The target is a DUF3892 domain-containing protein from Eubacteriales.

Target sequence: MKNSKIIKIKKNHDGKITDVLLENGEILPLNHAIMMAREHIIEGVGVVKGKDGGEYLVADPDIMDVENLKDLPKF

Starting nanobody (VHH), numbered sequentially along the chain: DVQLVESGGGLVQPGGSLRLSCAASGFTISTALMSWFRQAPGKEREFIGAISPGSGTTYYAVSEKGRFTISRDNSKNTLYLQMNSLRPEDTAVYYCAAIGPYGSDETGYPPEYWGQGTLVTVSS

Co-folded model of the target and the binder:
Amino acid sequence: MKNSKIIKIKKNHDGKITDVLLENGEILPLNHAIMMAREHIIEGVGVVKGKDGGEYLVADPDIMDVENLKDLPKF
Amino acid sequence: DVQLVESGGGLVQPGGSLRLSCAASGFTISTALMSWFRQAPGKEREFIGAISPGSGTTYYAVSEKGRFTISRDNSKNTLYLQMNSLRPEDTAVYYCAAIGPYGSDETGYPPEYWGQGTLVTVSS
Repeated sequence: MKNSKIIKIKKNHDGKITDVLLENGEILPLNHAIMMAREHIIEGVGVVKGKDGGEYLVADPDIMDVENLKDLPKF
Repeated sequence: DVQLVESGGGLVQPGGSLRLSCAASGFTISTALMSWFRQAPGKEREFIGAISPGSGTTYYAVSEKGRFTISRDNSKNTLYLQMNSLRPEDTAVYYCAAIGPYGSDETGYPPEYWGQGTLVTVSS
């Protein structure tokens, strides 16, 4: 079964990603997308741990059309 | 306070079926990403699948072969795992987990809550 990819992002007024839109039409809060990426059910992204202890989504540019998720179309 | 209580585990013969329940209290189940995990003796915890808040879209581990089905009943605030065609390798403690939506500020990690698990033993 084929996993969905992130196709658009939503940002808050500070420019930070708050939500993502999947190919299947579902909108996920970022923390749900991170959990799903951790479990390998979102195609083309991984999870890295930052210095603050936080987890972040990282795009795989070989699978995604962008090198940075922030460059995806907005919704 | 948030609490998740799994039930429905037990001894079942190979080829059998079992439905697990996860009763939630302290939050509305449809507002959280609800998921099932399992841990067999001596192994790392393994993701089974999740059901999204609101719409209830289900997602399953890539290795899942369609024997397990996740559902929820919002009127009972309960998550379910239907397991069919059970095999001895399905023997494990099964856990439900909840991740609430992003909590609003820059601290990063929303609450992640876990039940204490229910044991499923598949043996002849």

All structures and outcomes described here are computed predictions, and none has been measured in an experiment.

Once S55H/Y59S is in the binder's sequence, affinity is predicted to be lower than that of the starting design, which remains the current lead. Before the change, binder Tyr59 in CDR2 lies against target Leu22, Glu26, Met36 and Ile41 and hydrogen-bonds to Asn24 and Glu26, while binder Ser55 also bonds to target Glu26. The variant cannot be placed reliably on the target. A serine is probably too short to fill the tyrosine's site, although either replacement could be responsible.

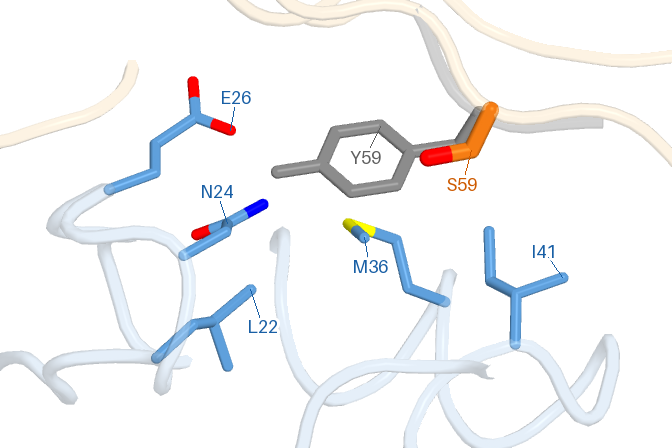
Y59S, laid onto the earlier design's pose, with the old side chain in gray, the new one in orange, and target Leu22, Asn24, Glu26, Met36 and Ile41 in blue. Here and below, any dashes link polar atoms that lie close in one sampled model; some don't hold up in repeat predictions, and the text doesn't count them.

If we introduce T58V/I99L, we see tighter predicted binding, and this design becomes the current lead. Binder position 58 has no persistent target contact with either side chain. In CDR3, Leu99 keeps the isoleucine's backbone hydrogen bond to target His32 and its packing against His32 and Met35. Leucine's different branching may suit that helical surface, but the contacts do not explain the gain.

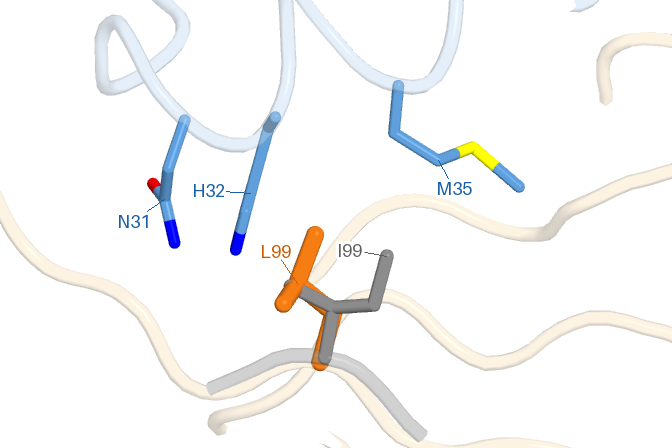
I99L beside target Asn31, His32 and Met35.

For Y59F/G103N, the finding is that modelled binding deteriorates sharply against the current lead, and no dependable binding geometry emerges. Phenylalanine retains the ring of binder Tyr59 but lacks its hydroxyl, whereas binder Gly103 only grazes target Thr18 before its replacement. This suggests that the tyrosine's hydrogen bonding near target Asn24 and Glu26 matters, though losing a flexible glycine could also disturb CDR3.

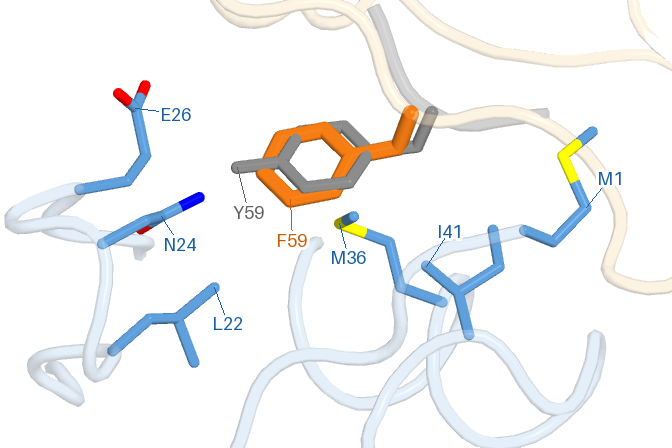
Y59F with target Met1, Leu22, Asn24, Glu26, Met36 and Ile41.

The L33D/Y102M pair severely compromises predicted affinity for the target and leaves the binder's placement uncertain. In the current lead, Leu33 of CDR1 rests against target His32 and Met35, where an aspartate would plausibly pay a penalty for burying its charge. Binder Tyr102 bonds to target Asn31 through the backbone, an interaction that methionine could in principle preserve, so suspicion falls mainly on position 33.

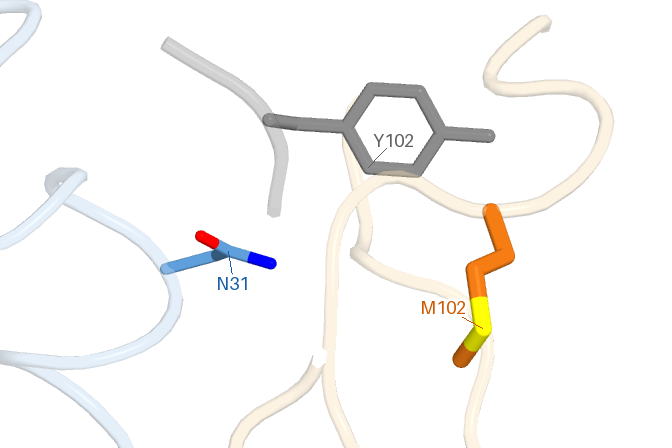
Y102M, superimposed on the earlier design's pose, near target Asn31.

Once P53A/T57I is in the sequence, affinity is expected to be much higher, and both replacements are carried forward. Binder Thr57 only brushes target Asn24 and Glu26, whereas Ile57 packs against Glu26. Binder Ala53 trades the proline's packing on target His32 for light contact with Glu26 and His32. Elsewhere, binder Leu33 gains contact with target Met36, and binder Tyr102 loses its backbone bond to target Asn31. Removing the rigid proline while enlarging the nonpolar surface may let CDR2 settle better, but the two contributions cannot be separated.

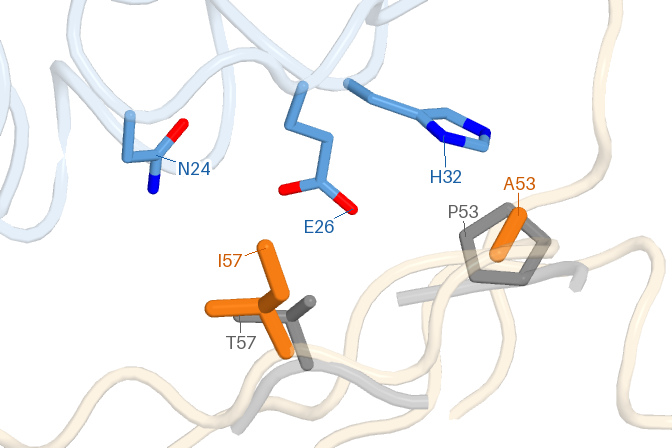
P53A/T57I with target Asn24, Glu26 and His32.

If we introduce Y59S/P101Y into this new lead, the prediction is far looser binding, without a well-defined complex. Serine again removes the ring that spans target Leu22, Met36 and Ile41. Binder Pro101 makes only glancing contact with target Pro29 and His32, but exchanging it for a bulky tyrosine may alter the shape of CDR3 and add to the damage.

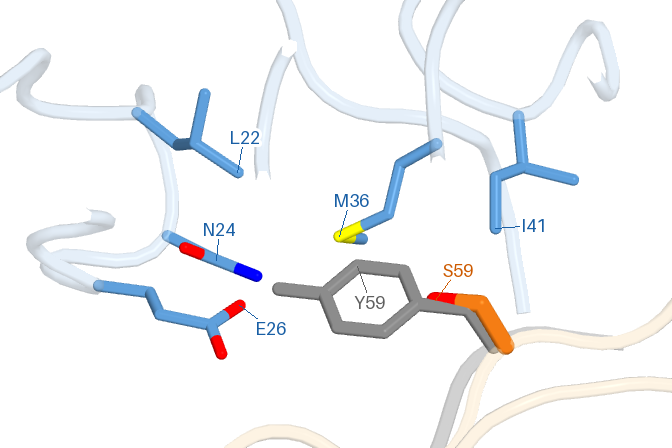
Y59S among target Leu22, Asn24, Glu26, Met36 and Ile41.

The result for Y59N/L99Y is that computed binding deteriorates greatly. The variant has no trustworthy pose, so any explanation rests on the contacts of the current lead. Asparagine can form hydrogen bonds but lacks the reach and nonpolar surface of binder Tyr59. Meanwhile, a larger aromatic side chain must be accommodated where binder Leu99 fits against target Asn31, His32 and Met35.

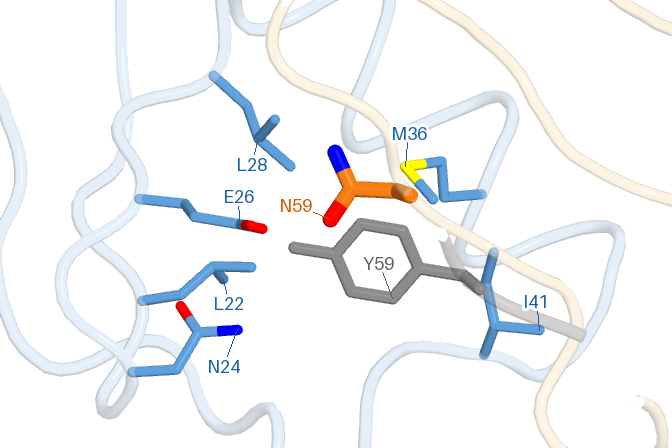
Y59N with target Leu22, Asn24, Glu26, Leu28, Met36 and Ile41.

The S55I/G103Y pair leaves predicted affinity about the same, and the current lead is kept without it. Binder Ile55 gives up the serine's hydrogen bond to target Glu26 and merely skims that residue. Binder Tyr103 finds no lasting contact, where the glycine lightly touches target Asn31. The Ser55 bond therefore appears dispensable, unless the second replacement compensates for its loss.

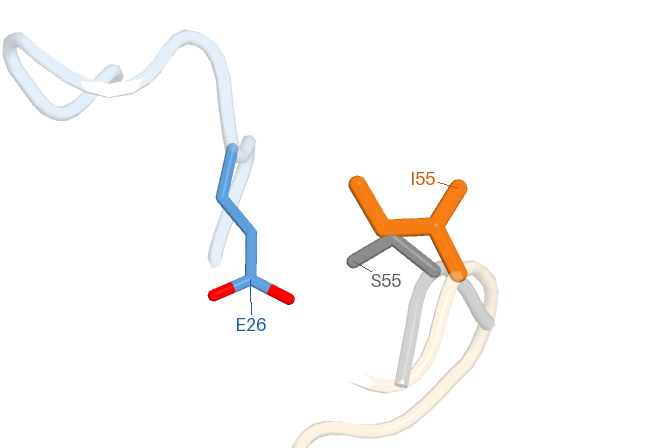
S55I next to target Glu26.

Once Y59W/D105F is in the sequence, modelled affinity is far lower and the binder's position is unresolved. Binder Asp105 has no regular contact with the target, which points toward position 59, although an indirect effect on CDR3 remains possible. Tryptophan is aromatic and can donate a hydrogen bond, but its larger ring system probably cannot reproduce the tyrosine's geometry at target Asn24 and Glu26.

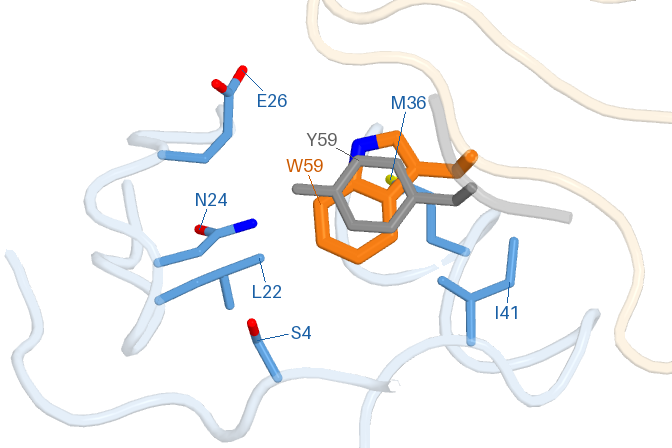
Y59W with target Ser4, Leu22, Asn24, Glu26, Met36 and Ile41.

If we introduce Y102R/Y109D, we see tighter computed binding, and the design takes over as the current lead. Binder Arg102 restores the backbone hydrogen bond to target Asn31, where the tyrosine has only marginal contact with Pro29 and Asn31. Binder Asp109 just reaches target Asn31, replacing a tyrosine with no stable contact. Binder Pro101 now packs against target Pro29, while binder Leu99 loses its packing on target Asn31. Since the recovered bond involves the backbone, a repositioned CDR3 is a likelier explanation than direct charge pairing.

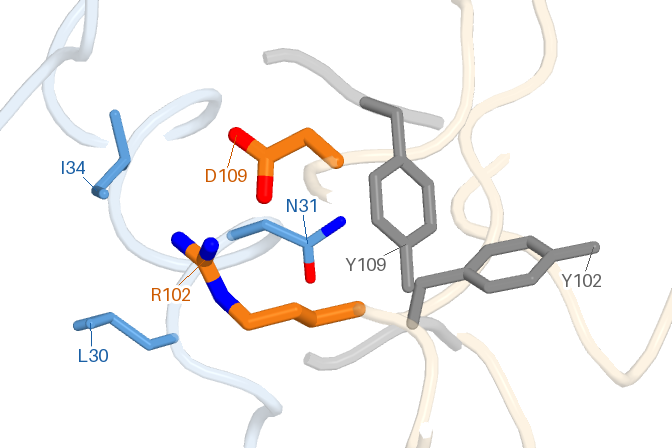
Y102R/Y109D with target Leu30, Asn31 and Ile34.

For G100A/E112Y, the conclusion is that predicted binding deteriorates. Binder Ala100 preserves the glycine's backbone bonds to target Asn31 and His32. Binder Tyr112 exchanges the glutamate's salt bridge with target Arg38 for a hydrogen bond and adds packing on target Met35. Binder Pro101 gains contact with target His32, but binder Asp109 comes close to the similarly charged target Glu55. The lost charge pair and the new repulsion may together outweigh the extra packing.

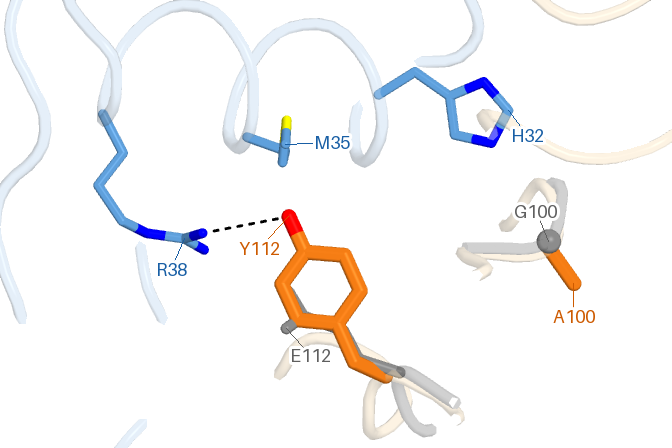
G100A/E112Y with target His32, Met35 and Arg38.

The L33D/P101R pair heavily compromises expected affinity, and no credible arrangement of the complex is found. In the current lead, binder Leu33 contacts target His32, Met35 and Met36, and binder Pro101 sits against target Pro29. Both replacements put a charge where nonpolar side chains pack. A second large loss involving L33D, with a different partner, strengthens the inference that aspartate is unsuitable there.

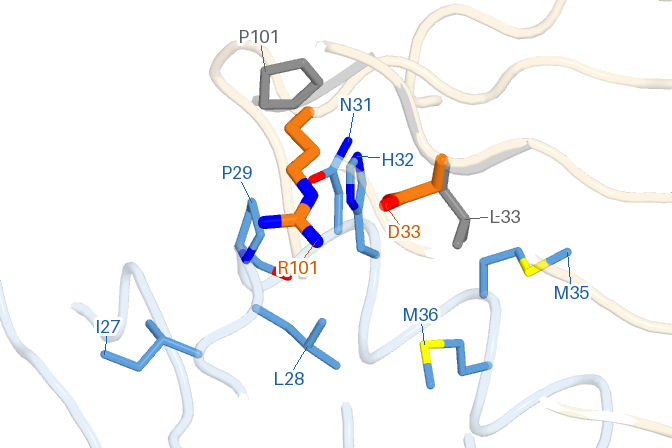
L33D/P101R, laid onto the earlier design's pose, with target Ile27, Leu28, Pro29, Asn31, His32, Met35 and Met36.

Once S55H/Y59K is in the sequence, affinity is predicted to be much lower, with no reliable docking geometry. Both original binder residues hydrogen-bond to target Glu26, and lysine might seem a natural partner for that acid. Its flexible, charged chain is probably a poor substitute, however, for a ring lying against target Leu22, Met36 and Ile41. The histidine's share in the loss is unknown.

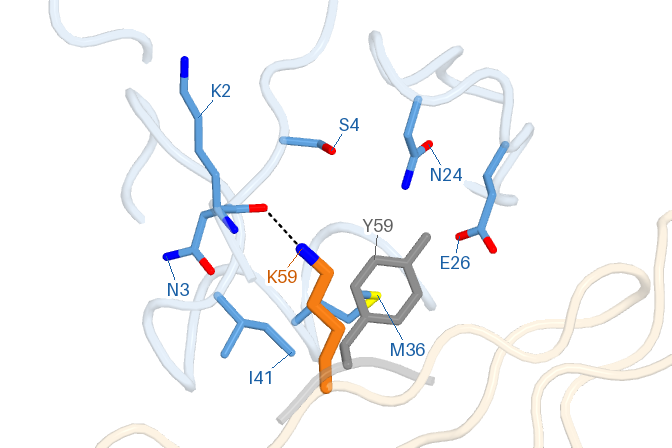
Y59K with target Lys2, Asn3, Ser4, Asn24, Glu26, Met36 and Ile41.

If we introduce L33Q/L99D, modelled binding is far looser and the binder cannot be positioned with confidence. The two binder leucines both cover target His32 and Met35, with Leu33 extending to target Met36. Replacing them with a polar amide and an acid likely strips this helix of much of its hydrophobic cover.

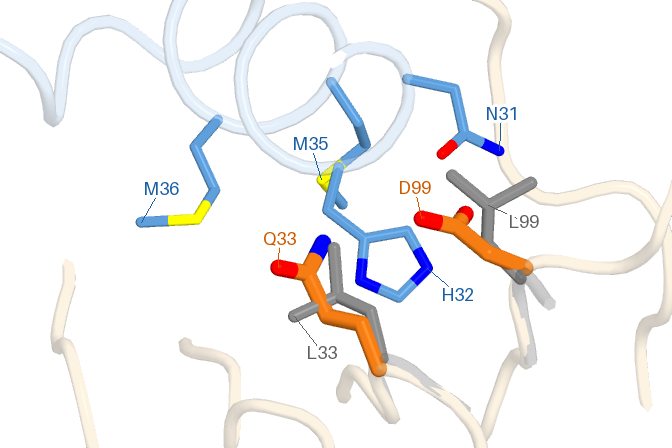
L33Q/L99D, superimposed on the earlier design's pose, with target Asn31, His32, Met35 and Met36.

The outcome for S52R/Y59A is that computed binding deteriorates steeply, again without a settled pose. Alanine removes both the ring and the hydroxyl of binder Tyr59. Binder Ser52 hydrogen-bonds to target Glu26, and arginine may be too long for that close approach. Any attraction between its charge and the glutamate is evidently insufficient to rescue the design.

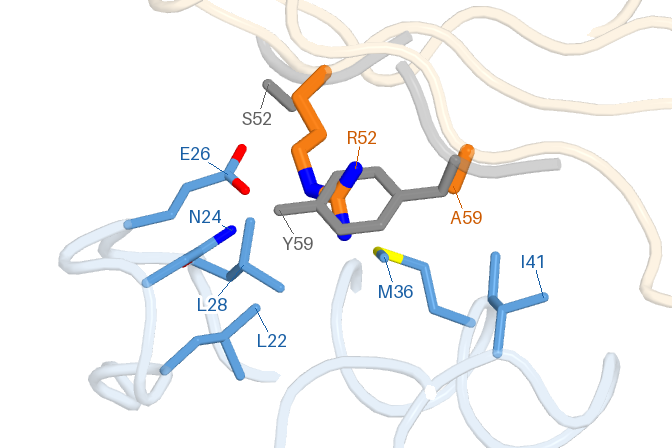
S52R/Y59A with target Leu22, Asn24, Glu26, Leu28, Met36 and Ile41.

The L99Y/D109Y pair compromises predicted affinity for the target. Binder Tyr99 keeps the backbone bond to target His32 and the contact with Met35, but loses the leucine's packing on His32. Binder position 109, returned to tyrosine, shifts its faint contact from target Asn31 to Gly53 and Gly54, and binder Pro101 no longer rests on target Pro29. These changes suggest a less snug fit of CDR3.

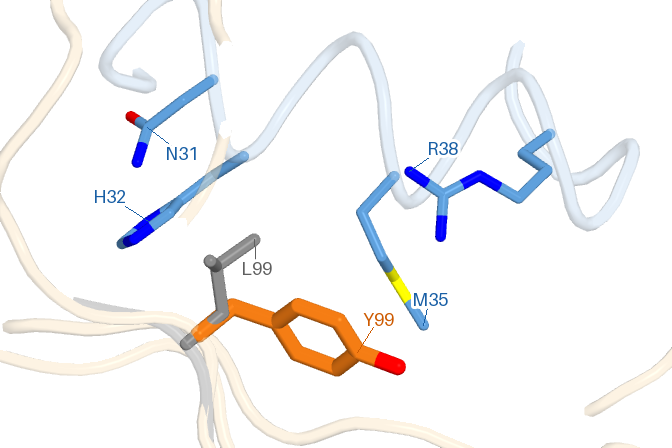
L99Y with target Asn31, His32, Met35 and Arg38.

Once Y59N/L99E is in the sequence, affinity is expected to be far lower. Binder Asn59 still contacts target Met36 and Ile41, but loses the tyrosine's packing on Leu22 and Glu26 and its hydrogen bonds to Asn24 and Glu26. Binder Glu99 retains the interactions with target His32 and adds packing and a hydrogen bond at Asn31, yet loses Met35. Binder Arg102 gains a salt bridge with target Asp19, while binder Pro101 loses its packing on target Pro29. The new polar contacts apparently cannot repay these losses.

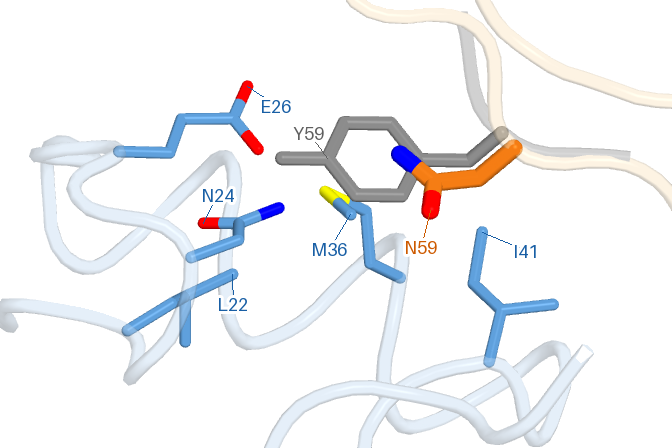
Y59N beside target Leu22, Asn24, Glu26, Met36 and Ile41.

The best design overall carries P53A/T57I/T58V/I99L/Y102R/Y109D. It is predicted to bind far better than the starting nanobody, with moderate confidence in the modelled interface.

Final sequence: DVQLVESGGGLVQPGGSLRLSCAASGFTISTALMSWFRQAPGKEREFIGAISAGSGIVYYAVSEKGRFTISRDNSKNTLYLQMNSLRPEDTAVYYCAALGPRGSDETGDPPEYWGQGTLVTVSS

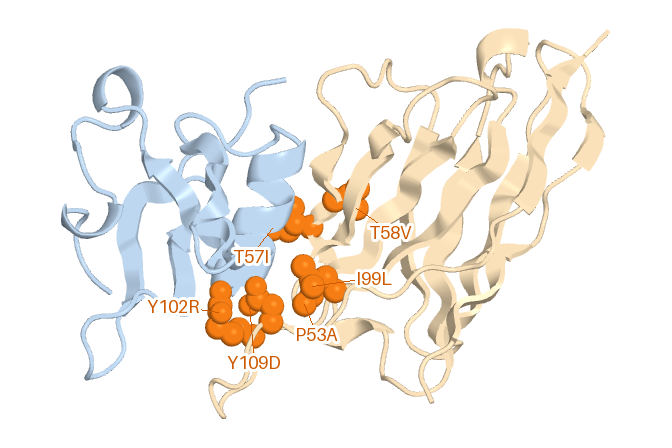
The whole final complex, with the target in pale blue, the binder in pale orange, and side chains that differ from the start as orange spheres.

Against this target, the predictions favor a tyrosine at binder position 59, where it combines packing on target Leu22, Met36 and Ile41 with hydrogen bonds to Asn24 and Glu26. Every design that replaces it fares worse, even with another aromatic residue, although each also carries a second replacement. Binder Ser52, Ser55 and Ile57 surround target Glu26, with Ser55 apparently able to tolerate isoleucine. The target helix bearing His32, Met35 and Met36 is best matched by leucines at binder positions 33 and 99, alongside the untested framework residues Phe37 and Phe47.

In CDR3, the predictions favor a shape that preserves backbone bonds from binder positions 99, 100 and 102 to target Asn31 and His32, with binder Pro101 against target Pro29 and an acid at binder position 112 facing target Arg38. The gains belong to the pairs T58V/I99L, P53A/T57I and Y102R/Y109D, and cannot be assigned to single residues. The predictions argue against replacing binder Tyr59, placing polar or charged side chains at 33 or 99, enlarging 99 to tyrosine, and giving up the salt bridge at 112.